Engineer: How does a nanobody grip a helical surface where greasy side chains lie among charged ones, mostly arginines? That is the problem at this site on a bacterial Fis family transcriptional regulator.

The target sequence is: MSERHLPPHEVVRAWRQRQLPHPSPPALLDLFERGFQALWRRGRSALGEVTLVVILERVLQRVVQAHPHLSALAVTSEGLRFEGLHPVVAELDPERLEESLVVLVEEWLRVLGALTGEVLSAALREELLAVERPAVEGTRHPR

The starting nanobody is: EVQLVESGGGLVQAGGSLRLSCVASGINVSTGFLAWYRQPPGNERDWVATIILRNTIYADSVKGRFTVSRDNAKNTLYLQMNSLEPEDTATYYCWDFFTDIWGQGTLVTVSS

In silico complex, binder last:
Amino acid sequence: MSERHLPPHEVVRAWRQRQLPHPSPPALLDLFERGFQALWRRGRSALGEVTLVVILERVLQRVVQAHPHLSALAVTSEGLRFEGLHPVVAELDPERLEESLVVLVEEWLRVLGALTGEVLSAALREELLAVERPAVEGTRHPR
Amino acid sequence: EVQLVESGGGLVQAGGSLRLSCVASGINVSTGFLAWYRQPPGNERDWVATIILRNTIYADSVKGRFTVSRDNAKNTLYLQMNSLEPEDTATYYCWDFFTDIWGQGTLVTVSS
């Protein structure tokens, strides 16, 4: 087994363990939007924008089947846009929301890995792990 | 019904060549995002090559020896394997990204 090969669920779990527990729904969306955008930029540099849009559209279609609220996300030439989800996020169970976003990132990583023979997987992992929610005014870290 | 059927495997001496076929039904090979994988006996499945639109990417271990191509009229994906080595012994599978369907595989045995 290659040292660079980690299952998507392990990558996302490691990333989430670096974040504050129980983020507010808006903070959760911000975190995942930044995470997805980092993965988008790295994927685009390797595969090209047109290809990545086709892949992302299919990925989103699959995930929406089990998580219909994610149909509010938009696939664009600049990546996945979260603007449509913000108005409805307060009506969603926070655990269901986080679960759906985790599934989306996991599926994105799985498909990119499968299509590229995991060549990008180490770089994608590094890009995702570098994404952190900024600390709120000093009081968060001591607590 | 989406189906992928591999063929062309067999026994070949080291240094030899084989061409594998993956005949598709229910999808168009011409527009597909398709990959070849292989599973050596007793080991995990390894990626071999992927064709996405007009681009093809290869695993380092097969680069320069293996070539992927399409025949749109026959709706078939090919894997041309040259300079075969015993380490290439495996069951070879094709996979379609859009449907997430795998073929049943074709066995290639390379003897020294």
């Amino acid at each position: 087994m290659s040292e660079r090969h980690l299952p998507p669920h392990e990558v996302v779990r490691a990333w989430r363990q670096r974040q504050l527990p129980h983020p507010s729904p808006p903070a959760l969306l911000d975190l995942f939007e930044r995470g997805f955008q980092a993965l988008w930029r790295r994927g685009r540099s390797a595969l090209g924008e047109v290809t990545l849009v086709v892949i992302l559209e299919r990925v989103l279609q699959r995930v929406v089947q089990a998580h219909p609220h994610l149909s509010a996300l938009a696939v664009t030439s600049e990546g996945l846009r979260f603007e449509g989800l913000h108005p409805v996020v307060a009506e969603l169970d926070p655990e269901r929301l986080e679960e759906s976003l985790v599934v989306l990132v996991e599926e994105w990583l799985r498909v990119l890995g499968a299509l590229t023979g995991e060549v990008l997987s180490a770089a994608l992992r590094e890009e995702l792990l570098a994404v952190e929610r900024p600390a709120v005014e000093g009081t968060r870290h001591p607590r | 019904e989406v189906q992928l059927v591999e063929s062309g495997g067999g026994l070949v001496q080291a240094g030899g060549s084989l061409r594998l076929s993956c005949v598709a039904s229910g999808i168009n090979v011409s527009t597909g995002f398709l990959a070849w994988y292989r599973q050596p006996p007793g080991n995990e499945r390894d990626w071999v090559a992927t064709i996405i639109l007009r681009n093809t990417i290869y695993a380092d271990s097969v680069k320069g020896r293996f070539t992927v191509s399409r025949d749109n009229a026959k709706n078939t994906l090919y894997l041309q394997m040259n300079s075969l080595e015993p380490e290439d012994t495996a069951t070879y599978y094709c996979w379609d990204f859009f449907t997430d369907i795998w073929g049943q595989g074709t066995l290639v045995t390379v003897s020294s």

Analyst: All structures and outcomes here are computed predictions, untested by experiment. Numbering is sequential along each chain, without an antibody scheme.

Initially, binder Phe33, Trp95, Phe97 and Phe98 cover a patch including target Val54, Ile55, Val111 and Leu115. Binder Tyr37 and Thr50 hydrogen bond to the target backbone, binder Trp47 lies over target Thr116, Gly117 and Val119, and binder Asp100 pairs with target Arg110.

Engineer: What happens with binder Gly32 to Ser and Ile57 to Ser?

Analyst: Gly32 in CDR1 has no lasting contact, while Ile57 in CDR2 rests against target Thr116. The predicted effect is positive, and this becomes the current lead. Neither serine touches the target consistently, and binder Asp100 now sits near target Glu107, a like charge. These contacts do not explain the gain.

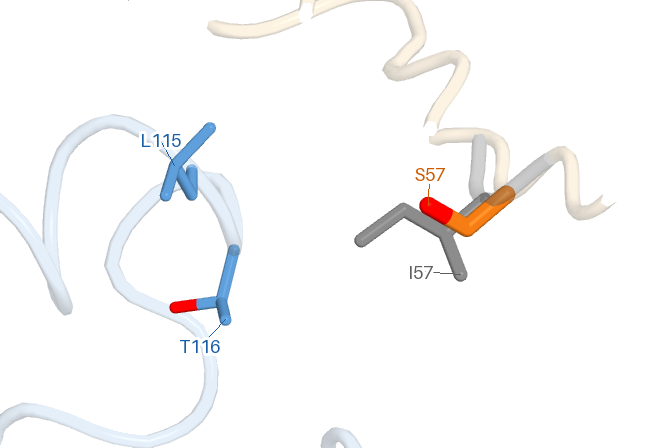
Binder Ile57 to Ser is shown by target Leu115 and Thr116, with the old side chain gray, the new orange and target residues blue. Throughout, dashed lines are the polar contacts of just the one model drawn; only those that persist from model to model count as bonds in the text.

Engineer: And Ile52 to Ser with Phe98 to Asp?

Analyst: Ile52 in CDR2 touches target Thr51. Phe98 in CDR3 lies against target Val54 and Arg58, with a backbone hydrogen bond to the latter. Predicted binding is far weaker. No reliable pose emerges, possibly because both positions lose nonpolar surface.

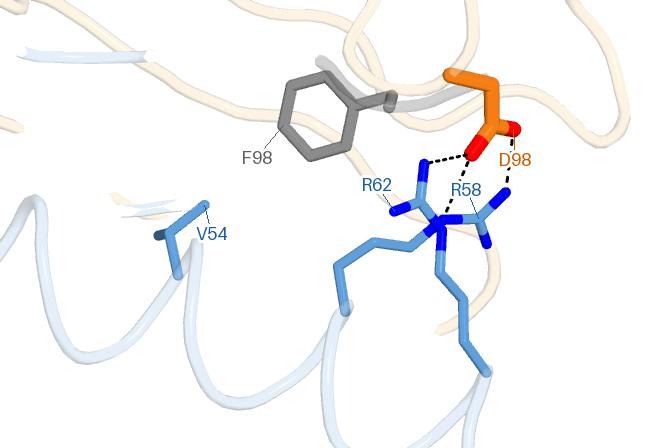
Binder Phe98 to Asp is shown with target Val54, Arg58 and Arg62.

Engineer: What about Phe97 to Met with Asp100 to Ser, both in CDR3?

Analyst: Phe97 contacts target Ile55, Arg58, Val111 and Leu115 and makes a backbone hydrogen bond to Arg62. Asp100 forms the salt bridge to target Arg110. This design ranks far worse, and its placement is uncertain. Losing the ring, the charge or both could be responsible.

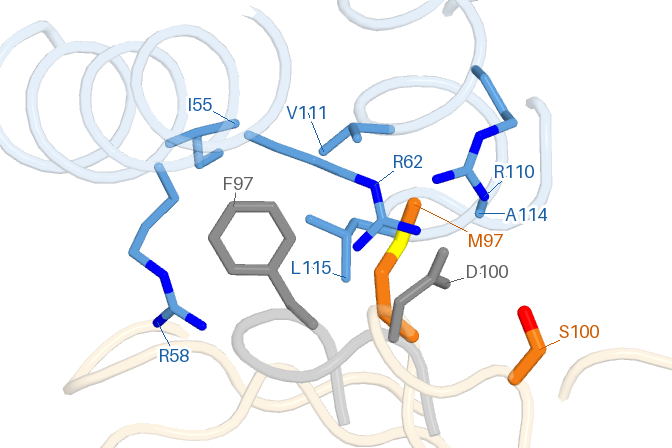
Binder Phe97 to Met and Asp100 to Ser appear with target residues including Ile55, Arg110 and Leu115.

Engineer: How does binder Arg54 to Glu fare?

Analyst: This CDR2 arginine has no steady partner on the target. The predicted effect is strongly negative, with no dependable pose. Reversing the charge might disturb the loop, but the contacts offer no explanation.

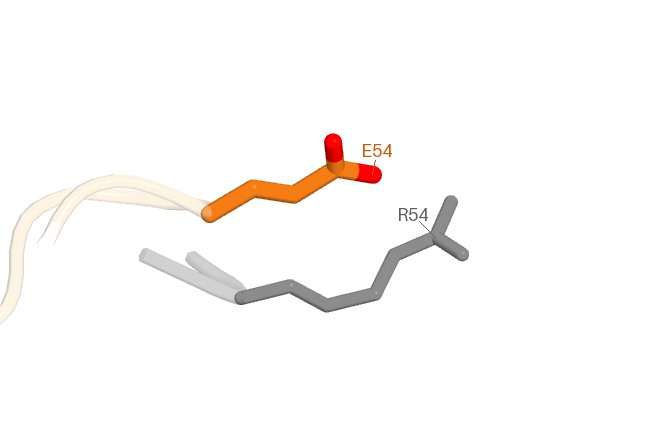
Binder Arg54 to Glu is shown with no target residue close enough to draw.

Engineer: What does Asp100 to Pro do?

Analyst: Asp100 pairs with target Arg110, close to Glu107. The substitution is expected to hurt greatly, and the complex is left uncertain. Proline removes the charge and restricts the backbone, either of which could matter.

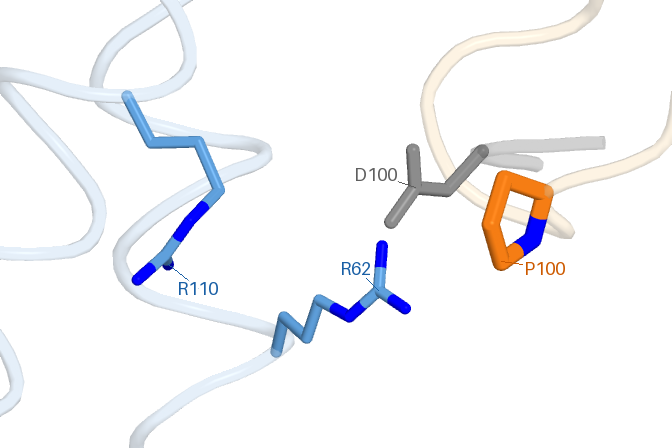
Binder Asp100 to Pro appears beside target Arg62 and Arg110.

Engineer: Suppose we take Trp95 to Val and Phe98 to Tyr?

Analyst: Trp95 in CDR3 covers target Ala114 and Leu115, and Phe98 meets target Val54 and Arg58. Predicted binding is much weaker than for the current lead. Without a trustworthy pose, I can only suggest that valine leaves a gap or that tyrosine's hydroxyl fits poorly.

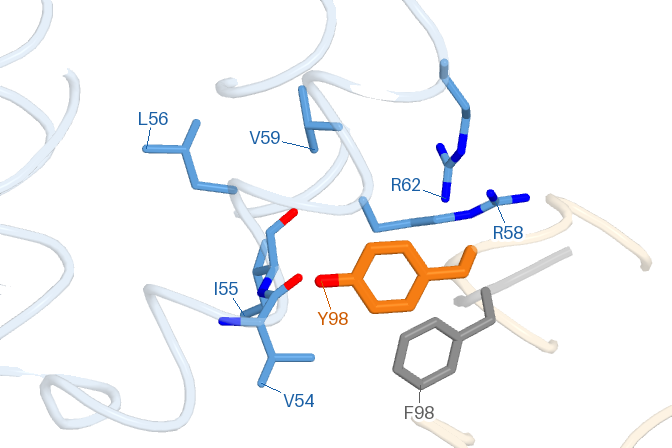
Binder Phe98 to Tyr is overlaid on the earlier pose, near target Val54, Ile55, Arg58 and Arg62.

Engineer: And Thr50 to Ile with Phe97 to Tyr?

Analyst: Thr50 in CDR2 hydrogen bonds to the backbone of target Leu115, a residue Phe97 also touches. The pair ranks far worse and cannot be placed reliably. Isoleucine lacks the hydroxyl for that bond, while tyrosine brings one into largely nonpolar surroundings, so both are suspects.

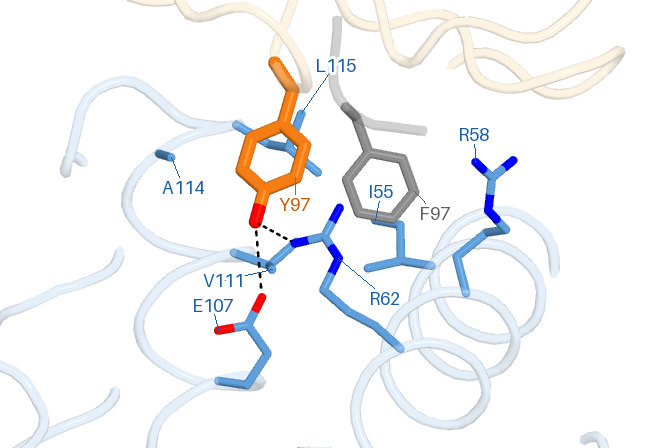
Binder Phe97 to Tyr is shown among target residues including Ile55, Arg58, Val111 and Leu115.

Engineer: What about Phe98 to Asp alone?

Analyst: The original ring rests on target Val54 and Arg58. The predicted effect is negative. Asp98 forms a salt bridge with Arg58, and the pose shifts. Binder Phe33 trades target Thr51 for Arg58, binder Phe97 trades packing against target Ile55 for Arg62, and binder Ile52 picks up Ile55. Binder Asp100 is no longer near target Glu107. The new charge pair apparently does not repay the lost ring packing.

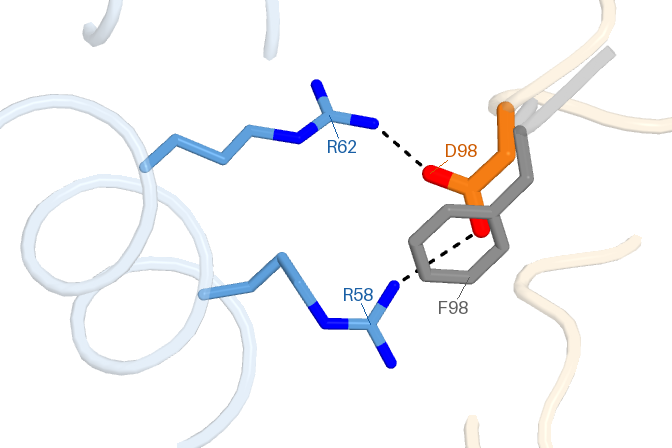
Binder Phe98 to Asp appears with target Arg58 and Arg62, with the old binder laid onto the new pose.

Engineer: And Phe98 to Tyr alone?

Analyst: It replaces the same ring against target Val54 and Arg58, and is expected to hurt badly. No clear binding arrangement results. Only a hydroxyl is added, which suggests little room for it or no partner to offset its burial.

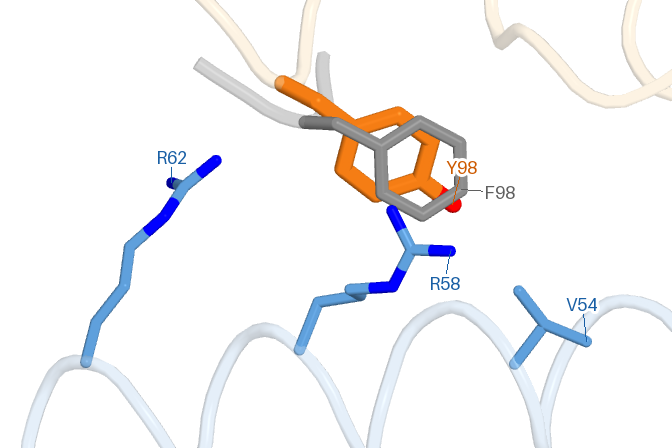
Binder Phe98 to Tyr is shown beside target Val54, Arg58 and Arg62.

Engineer: How about Phe33 to Pro with Phe97 to Arg?

Analyst: Phe33 in CDR1 covers target Thr51, Val54 and Ile55, while Phe97 reaches from target Ile55 to Leu115. Predicted binding is far weaker, with the pose unresolved. Two rings disappear, and a positive charge near target arginines may add repulsion.

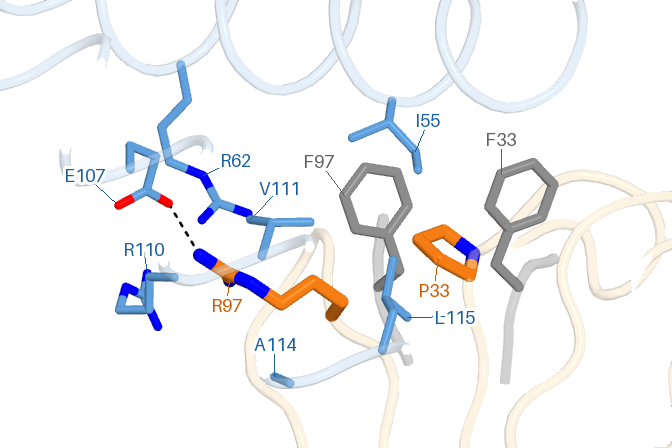
Binder Phe33 to Pro and Phe97 to Arg appear with target residues including Ile55, Arg62 and Leu115.

Engineer: What comes of Phe98 to Leu?

Analyst: Again the starting contacts are target Val54 and Arg58. The design ranks much worse and has no convincing pose. Hydrophobicity alone seems insufficient, perhaps because a flat ring lies along arginine better than a branched chain does.

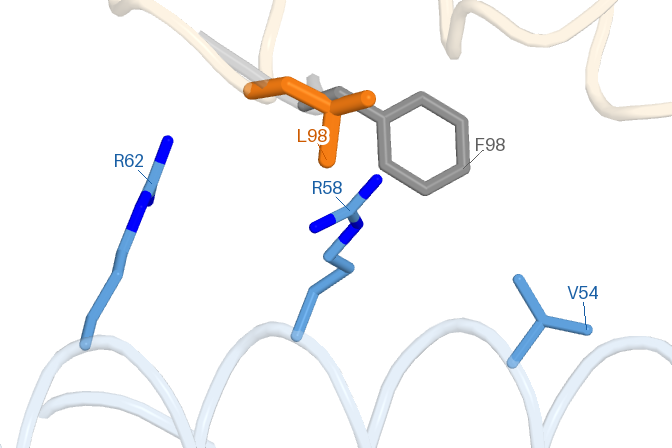
Binder Phe98 to Leu is shown with target Val54, Arg58 and Arg62.

Engineer: And Ser30 to Gly with Thr56 to Ile?

Analyst: Neither Ser30 in CDR1 nor Thr56 in CDR2 keeps a target contact. Together the substitutions are expected to help, and both join the current lead. The new residues also lack steady contacts, so altered loop preferences are only a guess, and neither can be credited separately.

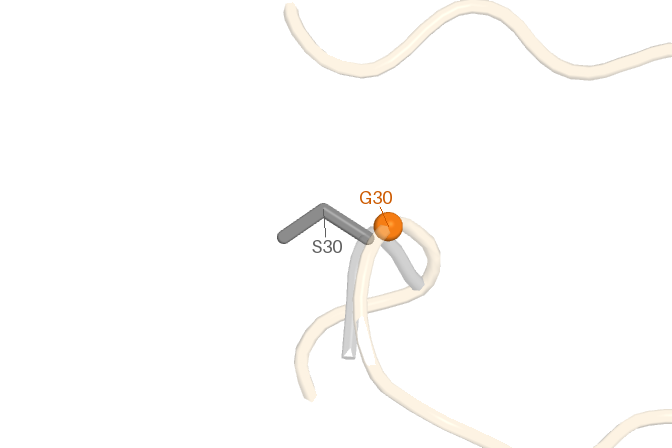
Binder Ser30 to Gly appears with no target residue near enough to draw.

Engineer: What about Phe33 to Leu with Phe98 to Ala?

Analyst: Both rings touch target Val54, with Phe33 also on Thr51 and Ile55, and Phe98 on Arg58. The predicted effect is strongly negative. The binder's position is uncertain, plausibly because smaller side chains leave that helix poorly covered.

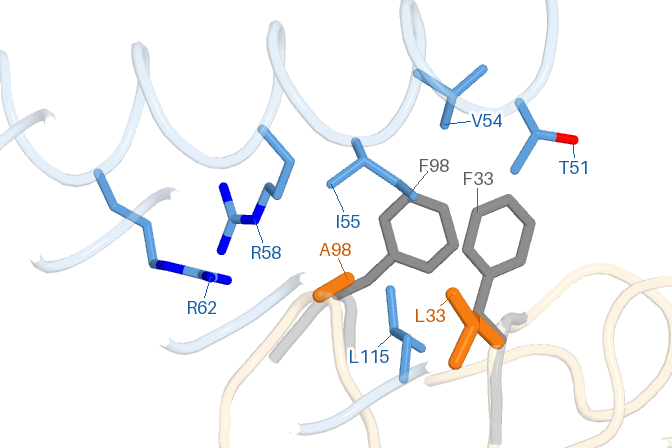
Binder Phe33 to Leu and Phe98 to Ala are overlaid on the earlier pose, near target Thr51, Val54, Ile55 and Arg58.

Engineer: How does Asp100 to Trp compare?

Analyst: The aspartate bridges to target Arg110 while sitting near Glu107. Tryptophan ranks far worse, without a reliable pose. Any relief from repulsion is probably outweighed by the lost salt bridge or the added bulk.

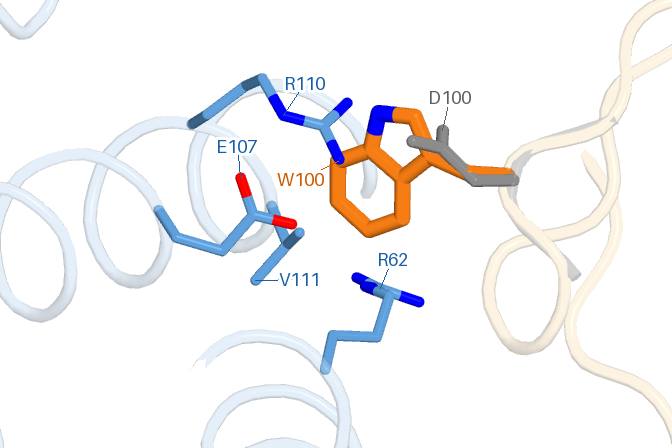
Binder Asp100 to Trp is overlaid on the earlier pose, with target Arg62, Glu107, Arg110 and Val111.

Engineer: And binder Asn55 to Asp?

Analyst: This CDR2 asparagine makes no persistent contact. Predicted binding is stronger, so the current lead takes on Asp55. It has no steady partner either. Negative charge might suit an arginine-rich site from a distance, but no contact accounts for the gain.

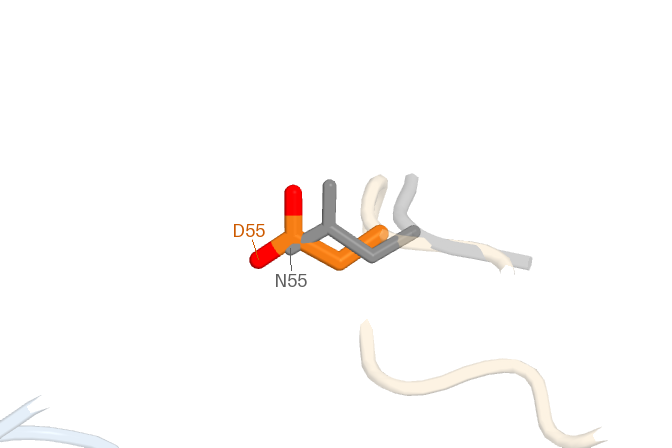
Binder Asn55 to Asp is shown with no target residue within drawing range.

Engineer: What follows from Thr50 to Val with Asp100 to Asn?

Analyst: Thr50 touches target Leu115 and bonds to its backbone, while Asp100 pairs with target Arg110. The combination is expected to hurt severely, and no dependable complex emerges. Both replacements roughly preserve shape, which points to the lost hydroxyl, the lost charge or both.

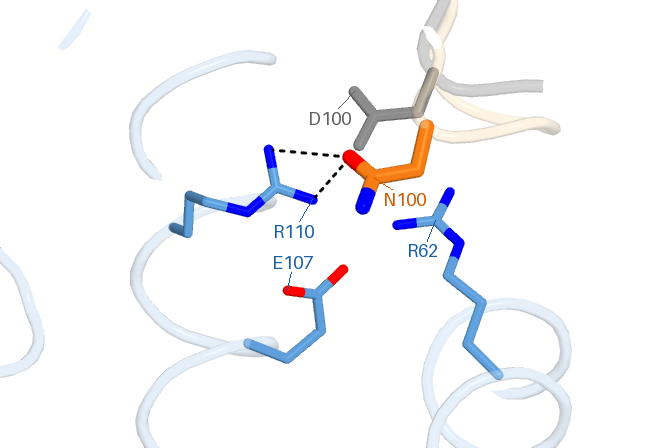
Binder Asp100 to Asn appears beside target Arg62, Glu107 and Arg110.

Engineer: And Phe97 to Tyr alone?

Analyst: Phe97 nestles among target Ile55, Arg58, Val111 and Leu115. Predicted binding is far weaker, and placement is uncertain. The extra hydroxyl probably crowds this spot or is costly to bury, and it could by itself explain the earlier result with Thr50 to Ile.

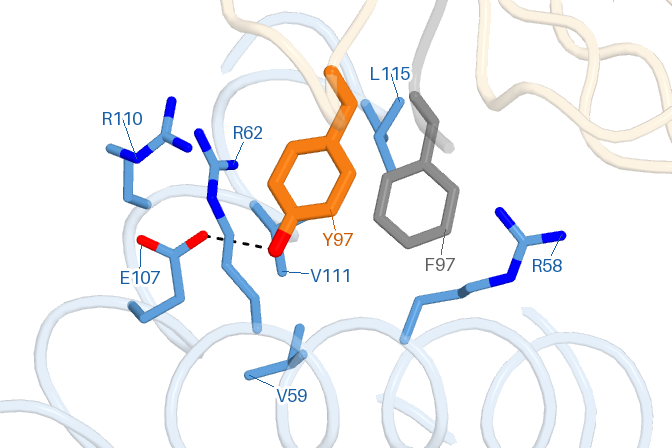
Binder Phe97 to Tyr is shown with target residues including Arg58, Arg62, Val111 and Leu115.

Engineer: Which design is best overall?

Analyst: The one carrying Ser30 to Gly, Gly32 to Ser, Asn55 to Asp, Thr56 to Ile and Ile57 to Ser. It ranks far better than the start, and its interface is predicted with confidence.

Its sequence is: EVQLVESGGGLVQAGGSLRLSCVASGINVGTSFLAWYRQPPGNERDWVATIILRDISYADSVKGRFTVSRDNAKNTLYLQMNSLEPEDTATYYCWDFFTDIWGQGTLVTVSS

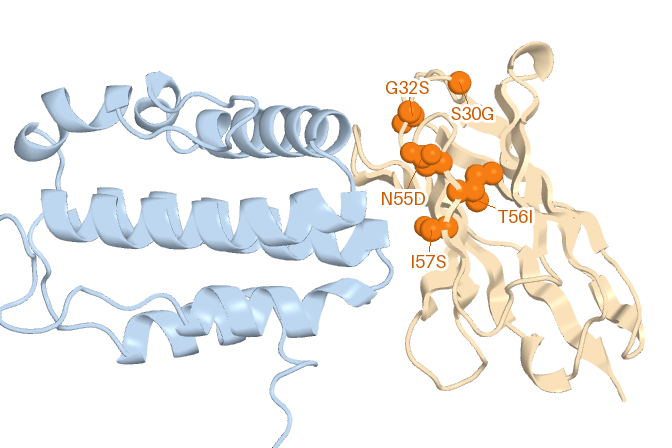
The final complex shows the target pale blue and the binder pale orange, with side chains that differ from the start as orange spheres.

Engineer: So what does this target want from a binder?

Analyst: The predictions favor phenylalanine at binder positions 97 and 98, against the target's nonpolar patch and Arg58, and aspartate at 100, facing target Arg110. They also favor designs keeping the rings of binder Phe33 and Trp95, nonpolar Ile52 and the hydroxyl of Thr50, although these change only in pairs. Binder Tyr37 bonds to the backbone of target Ala114, and binder Trp47 covers target Thr116 and Gly117, but neither is varied.

The predictions argue against tyrosine at 97 or 98, leucine or aspartate at 98, giving up Asp100, and turning binder Arg54 into glutamate. The modelled gains come from CDR1 and CDR2 substitutions whose new side chains make no steady target contact, with the aromatic core and its polar anchors left intact.